User: The target is ArsD from Lactococcus, the trans-acting repressor of the arsenical resistance operon, or possibly one domain of it.

Target sequence: MKIELLEEDIPEFSNEMMILTQVFATFKCGEDLQMARYNFKNQPEIFQNYPQVTQMLEKKDVLPLTLVDGEITLIGDYPTVEDLTEITGLSFQNLGCEEDCQDCSCQ

Starting antibody Fv: VH: EVQLVQSGAEVKKPGASVKVSCKASGYTFTDSTISWVRQAPGQRLEWMGYINAKSGNTKYNEKFTGRVTITRDTSASTAYMELSSLRSEDTAVYYCARSVYNEVVDPSLTFDYWGQGTLVTVSS VL: DIQMTQSPSSLSASVGDRVTITCRASQDIGDFLNWYQQKPGKAPKLLLYYVAYRMSGVPSRFSGSGSGTDYTLTISSLQPEDFATYFCQQGYSSPLTFGGGTKVEIK

Here is the predicted structure of the unmutated complex.
């Protein structure tokens, strides 16, 4: 399963946003679950790989978008940890870096 | 408002120990990890270790293993760092720093609030 | 241990200047890269986390970019309050390590 978060600009800080950012970083290289996060202002060239998103960007207020295995699942809001739990079937409680973070580089 | 208030400056002789306190306020202490980071004169910041305030679990930089002990008192919302067998190169400002604890990722890898620092001087 | 190399070690600039500070990691750190500001006699202050995400109250003139081993902090128009030392920090693996700092001074 691959979850992709496409956002327009840098969001305002909150503790929930920092937690979301850490979740996406933790699962960057997961075996069964991969997460990627792309920012239109910082990485506009990557959005060219999402023609369905490019079409939607002609309309106002479509970002952020959450894609699950290439399919748009959330529009206009950031996913919560609860949303991610529902999408993945995983409990995000007690996930530590001890077992998965030692090799977070992927190629 | 989040605050980390550290104990005052200390002067120690080589071979002694020092214990620095870090009192947290403005948030739920058990929702954090507390790291200890030092800065010797003219040197870069150096991470020493952390404590998960909820569980009490610790991790230490191997450079300090055997000399550093990090503890906390949840009823006082206070973390402590004790460094033993002090040497002159341990002269530094010692900071405590918070990371937001969450049950999704442990440890936190970002230090969002810092204490004011505690100067420890080790001189003969 | 992951070594963090900052460049330059110091620079002189005027109010209104664009400033660029680089940070290079000895290995890929998976975008687990933070930036701190430290003024003389003060503790460090977190500016940016996870490469580009700004903390509360950090002005948009501070921006971050990069990936893999190479990261950049940019101040688009220096203000008087921006004269300080800036540190990068990797959060990828233990021990957590910091760059040597870049001192930004008044010209």
């Amino acid at each position: 399963m691959k979850i992709e978060l496409l956002e327009e600009d840098i969001p305002e800080f909150s503790n929930e946003m920092m937690i979301l950012t850490q979740v996406f970083a933790t699962f960057k290289c997961g075996e069964d679950l991969q997460m990627a996060r792309y920012n239109f202002k910082n990485q506009p060239e990557i959005f060219q790989n999402y023609p369905q998103v490019t079409q939607m960007l002609e309309k106002k207020d479509v970002l952020p978008l959450t894609l699950v295995d290439g399919e748009i699942t959330l529009i206009g809001d950031y996913p919560t940890v609860e949303d991610l739990t529902e999408i993945t079937g995983l409990s995000f409680q007690n996930l530590g870096c001890e077992e998965d973070c030692q090799d977070c580089s992927c190629q | 408002e989040v605050q980390l208030v550290q104990s005052g400056a200390e002067v120690k002789k080589p071979g002694a120990s020092v214990k620095v306190s870090c009192k947290a306020s403005g948030y739920t202490f058990t929702d954090s990890t507390i790291s200890w980071v030092r800065q010797a004169p003219g040197q870069r910041l150096e991470w020493m270790g952390y404590i998960n305030a909820k569980s009490g679990n610790t991790k230490y930089n191997e450079k300090f293993t055997g000399r550093v002990t990090i503890t906390r008192d949840t009823s006082a919302s206070t973390a402590y760092m004790e460094l033993s067998s002090l040497r002159s190169e341990d002269t530094a400002v010692y900071y405590c720093a918070r990371s937001v604890y969450n049950e999704v990722v442990d440890p936190s890898l970002t230090f969002d609030y810092w204490g004011q620092g505690t100067l420890v001087t080790v001189s003969s | 241990d992951i070594q963090m190399t900052q460049s330059p070690s110091s620079l002189s600039a005027s109010v209104g200047d664009r400033v660029t500070i680089t940070c290079r990691a000895s290995q890929d750190i998976g975008d687990f890269l933070n930036w701190y500001q430290q003024k003389p006699g003060k503790a460090p202050k977190l500016l940016l986390y996870y490469v580009a995400y700004r903390m509360s109250g950090v002005p948009s003139r501070f921006s971050g970019s990069g990936s893999g081993t190479d990261y950049t902090l940019t101040i688009s128009s220096l203000q008087p309050e921006d004269f300080a030392t800036y540190f990068c920090q990797q959060g990828y693996s233990s021990p957590l390590t910091f760059g040597g700092g870049t001192k930004v001074e008044i010209k």

Where is the site?

Expert: It includes helical residues between N15 and T26, helical V81 and E82, strand residues E7 and R37, and loops around I10 and from F92 onward. Numbering is sequential along each chain, not by an antibody scheme. All structures and binding changes here are a model's predictions, not observations.

User: What happens with D to Y at position 106 of VH and Y to N at position 49 of VL?

Expert: Predicted binding is weaker. Neither the start nor this variant has a reliable pose, so contacts cannot explain these CDR-H3 and framework edits.

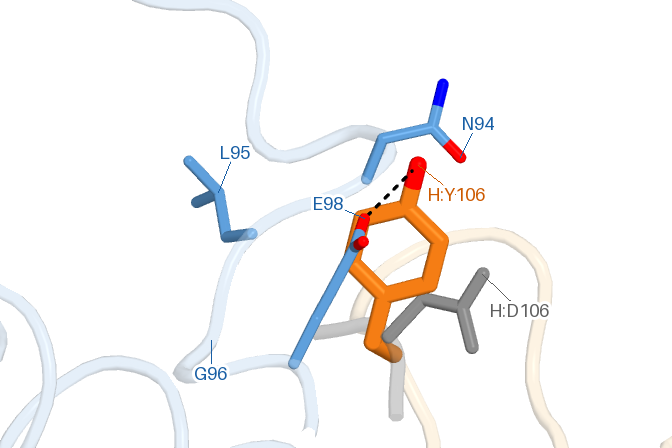
VH D to Y at position 106 near target N94, L95, G96 and E98, with the old side chain gray, the new orange and the target blue. Here and below, any dashes link polar atoms that lie close in one sampled model; the description keeps to bonds found in a majority of the models.

User: And V to L at position 104 of VH, with Y to W at position 49 of VL?

Expert: The calculation disfavors this variant. Both side chains grow, but the placement remains uncertain.

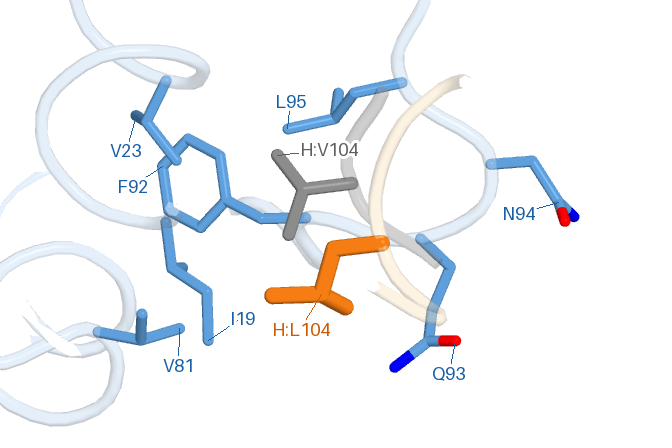
VH V to L at position 104 near target I19, V81 and F92.

User: What about P to D at position 107 of VH, with Y to L at position 49 of VL?

Expert: It is predicted to bind more weakly, again without a dependable pose to interpret. The start remains the best design so far.

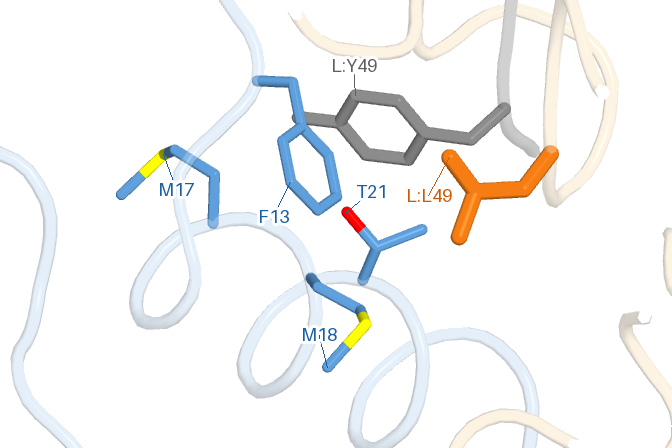
VL Y to L at position 49 near target F13, M17, M18 and T21.

User: What does A to P at position 52 of VL do?

Expert: It is predicted to improve binding and is carried forward. A credible pose appears, with this CDR-L2 proline against target I10. Its ring may stiffen the loop while offering a nonpolar surface to the isoleucine.

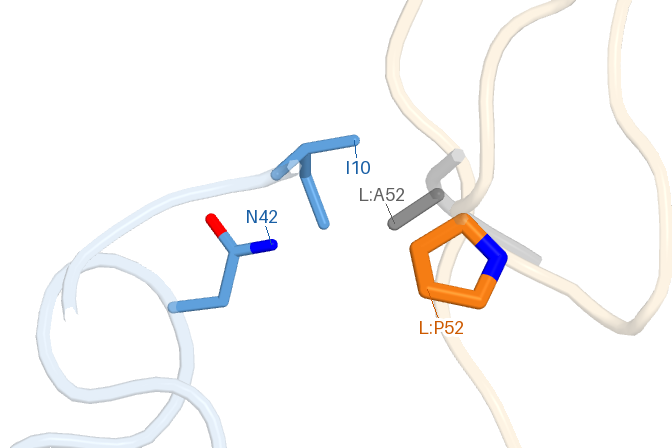
VL A to P at position 52 near target I10 and N42.

User: How about D to P at position 106 of VH and Y to R at position 92 of VL?

Expert: Predicted binding is stronger, making this the best design so far. VH 106 trades packing on target N94 for a backbone hydrogen bond to Q22. In CDR-L3, the tyrosine rests on target C101, whereas arginine only grazes C101, Q102 and C104. The pose shifts and VL D31 meets target A25. Neither edit can be credited alone.

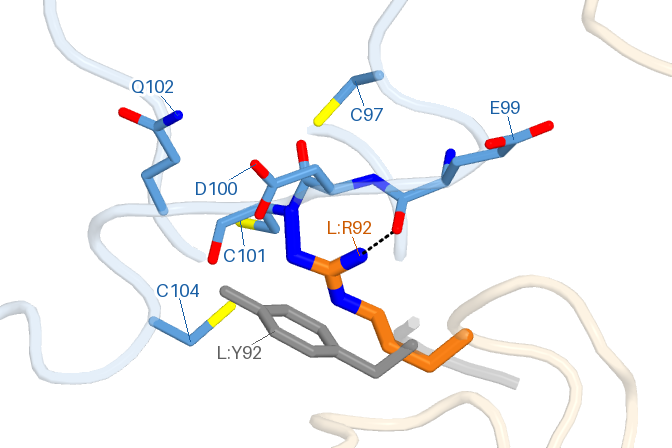
VL Y to R at position 92 near target C97, C101, Q102 and C104.

User: And E to S at position 103 of VH, with S to K at position 94 of VL?

Expert: The pair is predicted to impair binding. Serine hydrogen-bonds to target Q93, which glutamate only brushes, and VL 94 makes no lasting contact either way. Losses elsewhere may outweigh that gain: the backbone bond from VH V105 to target F92, and the VL D31 contact with A25.

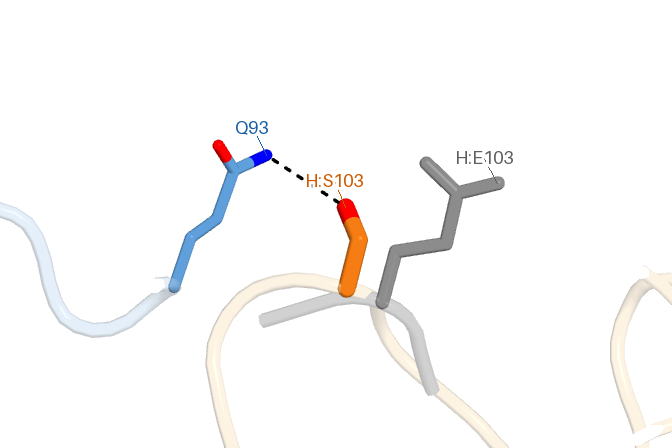
VH E to S at position 103 beside target Q93.

User: What about N to Q at position 102 and E to P at position 103, both in VH?

Expert: This variant is disfavored by the calculation. Glutamine keeps asparagine's contact with target I19, and proline skims Q93 and N94. The pose moves and VL D31 leaves target A25, perhaps because CDR-H3 is reshaped.

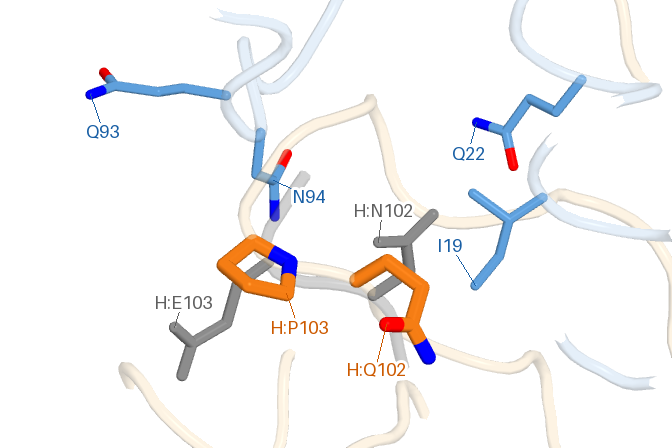
VH N to Q at position 102 and E to P at position 103 near target I19, Q22, Q93 and N94.

User: And V to A at position 100 with P to I at position 106, both in VH?

Expert: Predicted binding is weaker. Alanine loses valine's faint touch on target N15. Isoleucine keeps the Q22 backbone bond, so that bond does not require proline. It also packs against N94, and VL R92 reaches target S105, but the F92 bond and the VL D31 contact with A25 disappear.

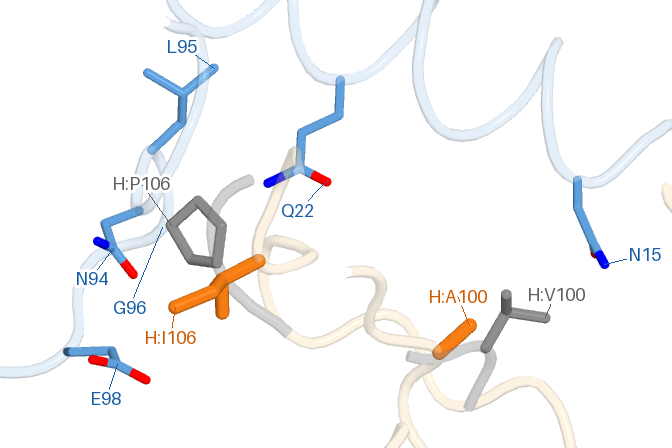
VH V to A at position 100 and P to I at position 106 near target N15, Q22 and N94.

User: What about Y to W at position 49 and S to Y at position 93, both in VL?

Expert: The variant is predicted to bind much more weakly. Tryptophan adds target M17 to tyrosine's contacts with F13, M18 and T21, while VL 93 stays unengaged. CDR-H3 gains packing on N15 and M18 but loses its backbone pairing with F92 and Q93. The larger ring may disturb the fit, though its effect is not isolated.

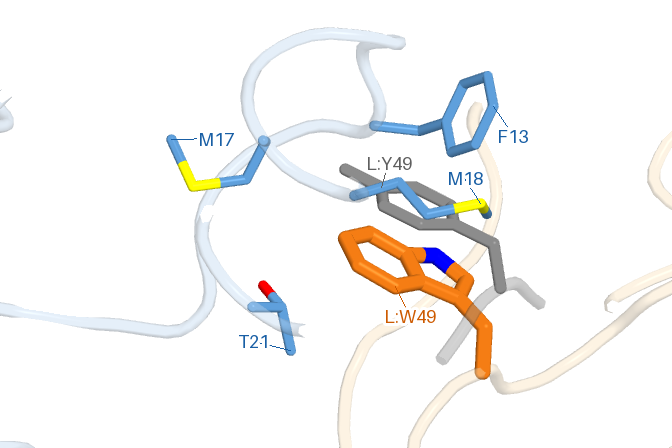
VL Y to W at position 49 near target F13, M17, M18 and T21.

User: And Y to H at position 53 with R to S at position 54, both in VL?

Expert: The calculation strongly disfavors them. VL Y53 hydrogen-bonds to target E7 and R37 and lies against I10, P11, T21 and R37. The smaller histidine retains only T21 and R37. Serine loosens arginine's hold on I10, and the pose shifts.

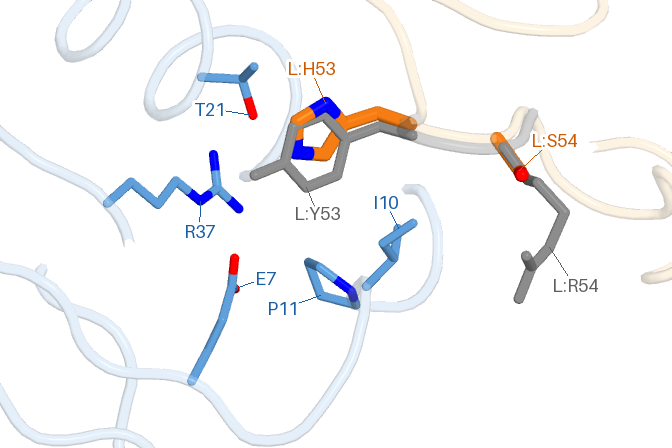
VL Y to H at position 53 and R to S at position 54 near target E7, I10, P11, T21 and R37.

User: How about P to D at position 106 of VH and Y to R at position 53 of VL?

Expert: Predicted binding is far weaker. Aspartate keeps the Q22 bond and adds contacts with target Q93 and N94. Arginine forms a salt bridge with target E7, but gives up the ring's packing and puts positive charge beside R37, a plausible penalty.

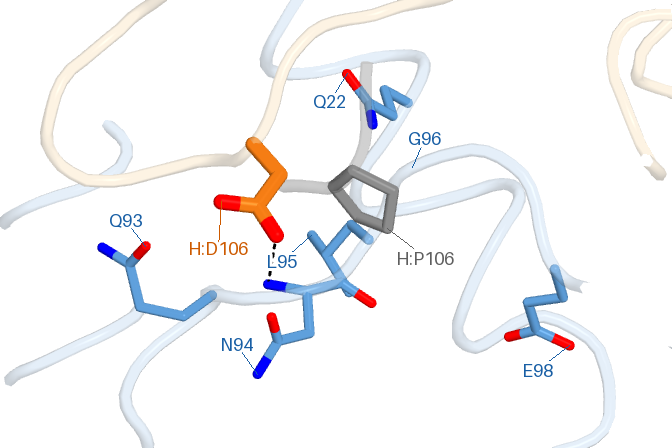
VH P to D at position 106 near target Q22, Q93 and N94.

User: And R to S at position 54 with S to G at position 56, both in VL?

Expert: These are predicted to impair binding. The smaller residues only graze target I10 and F13, where the originals pack. This pair costs less than the earlier one containing VL S54, suggesting that histidine contributes to that larger drop.

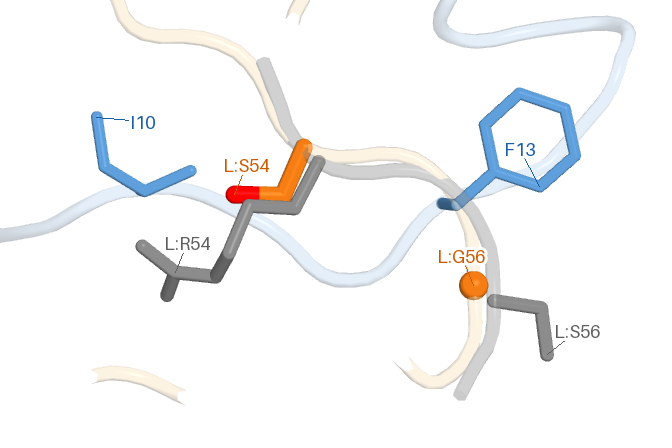
VL R to S at position 54 and S to G at position 56 near target I10 and F13.

User: What does T to N at position 110 of VH do?

Expert: It is disfavored by the calculation. Both residues just reach target M18, so the local contact explains little. VL D31 and Y50 both lose target A25, suggesting an indirect effect.

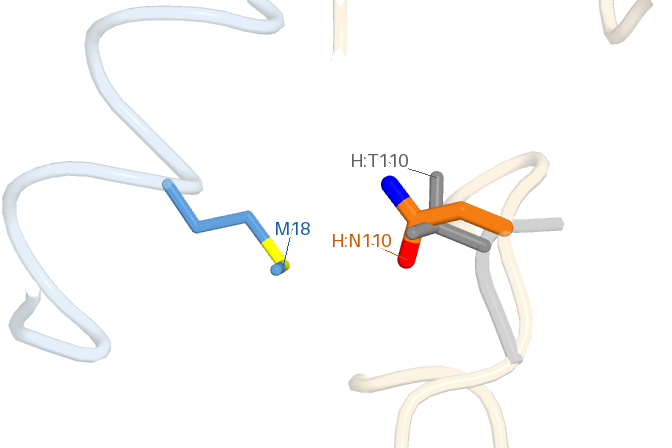
VH T to N at position 110 beside target M18.

User: And V to P at position 100 of VH?

Expert: The variant is predicted to bind more weakly. Proline packs against target M18 instead of brushing N15, and VH E103 settles against Q93. However, VH N102 loses target I19 and the F92 bond breaks, possibly because proline constrains CDR-H3.

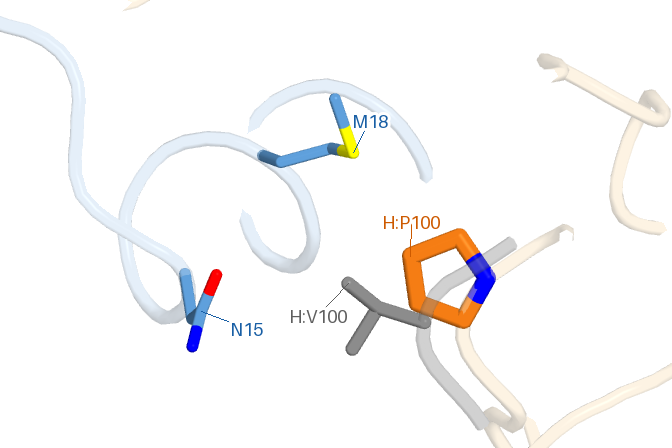
VH V to P at position 100 near target N15 and M18.

User: What about V to L at position 104 and D to V at position 112, both in VH?

Expert: This variant is predicted to bind more tightly and becomes the best design so far. Leucine keeps the backbone bond with target Q93 and packs on V81 and E82 instead of V81 and F92. Valine replaces an unengaged charge with a nonpolar contact to M18. As the pose shifts, VH V100 settles against target N15, M18 and I19. This packing may drive the gain, though the edits cannot be separated. The F92 bond is lost here too, so it is not essential.

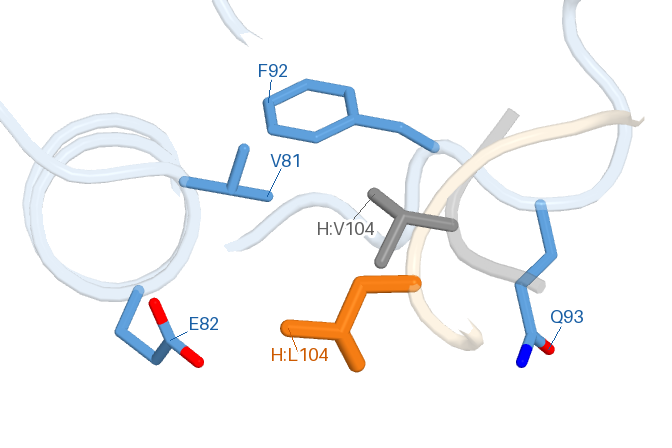
VH V to L at position 104 near target V81, E82, F92 and Q93.

User: And Y to V at position 53 of VL?

Expert: It is predicted to impair binding severely, and no reliable pose remains. In the best design so far, tyrosine covers target P11, T21 and R37 and hydrogen-bonds to R37. Valine lacks both its reach and its hydroxyl.

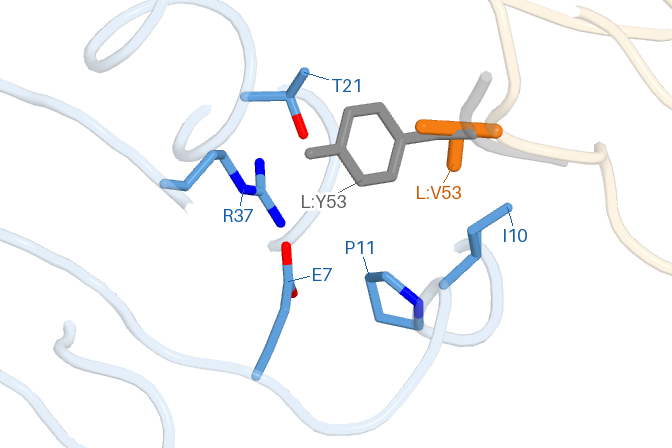
VL Y to V at position 53 near target E7, I10, P11, T21 and R37.

User: Which design is best overall?

Expert: The one carrying L104, P106 and V112 in VH and P52 and R92 in VL. Its predicted binding is far stronger than the start's, with a confidently modelled interface.

Final sequence: VH: EVQLVQSGAEVKKPGASVKVSCKASGYTFTDSTISWVRQAPGQRLEWMGYINAKSGNTKYNEKFTGRVTITRDTSASTAYMELSSLRSEDTAVYYCARSVYNELVPPSLTFVYWGQGTLVTVSS VL: DIQMTQSPSSLSASVGDRVTITCRASQDIGDFLNWYQQKPGKAPKLLLYYVPYRMSGVPSRFSGSGSGTDYTLTISSLQPEDFATYFCQQGRSSPLTFGGGTKVEIK

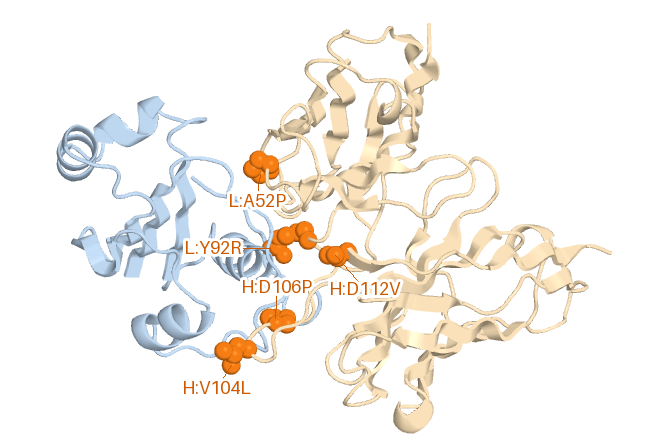
The whole final complex, with the target pale blue, the binder pale orange and side chains that differ from the start as orange spheres.

User: What does this target want from a binder?

Expert: The predictions favor proline at VL 52 and tyrosine at VL 53, the clearest single-edit results. Aromatic VL F32, Y49 and Y50 cover target F13 and the helix from M18 to T26. Nonpolar VH V100, V105 and V112 meet target M18 and I19, and VH L104 meets V81. CDR-H3 backbone bonds reach Q22 and Q93. Salt bridges join VH K59 to target E98 and VL D31 to K28, though no variant tests them.

The predictions disfavor replacing VL Y53, shrinking VL 54 and 56 together, and placing proline at VH 100 or asparagine at VH 110. Every replacement of VL Y49 also fares worse, although always alongside another edit. A new local contact is not enough when the surrounding fit loosens.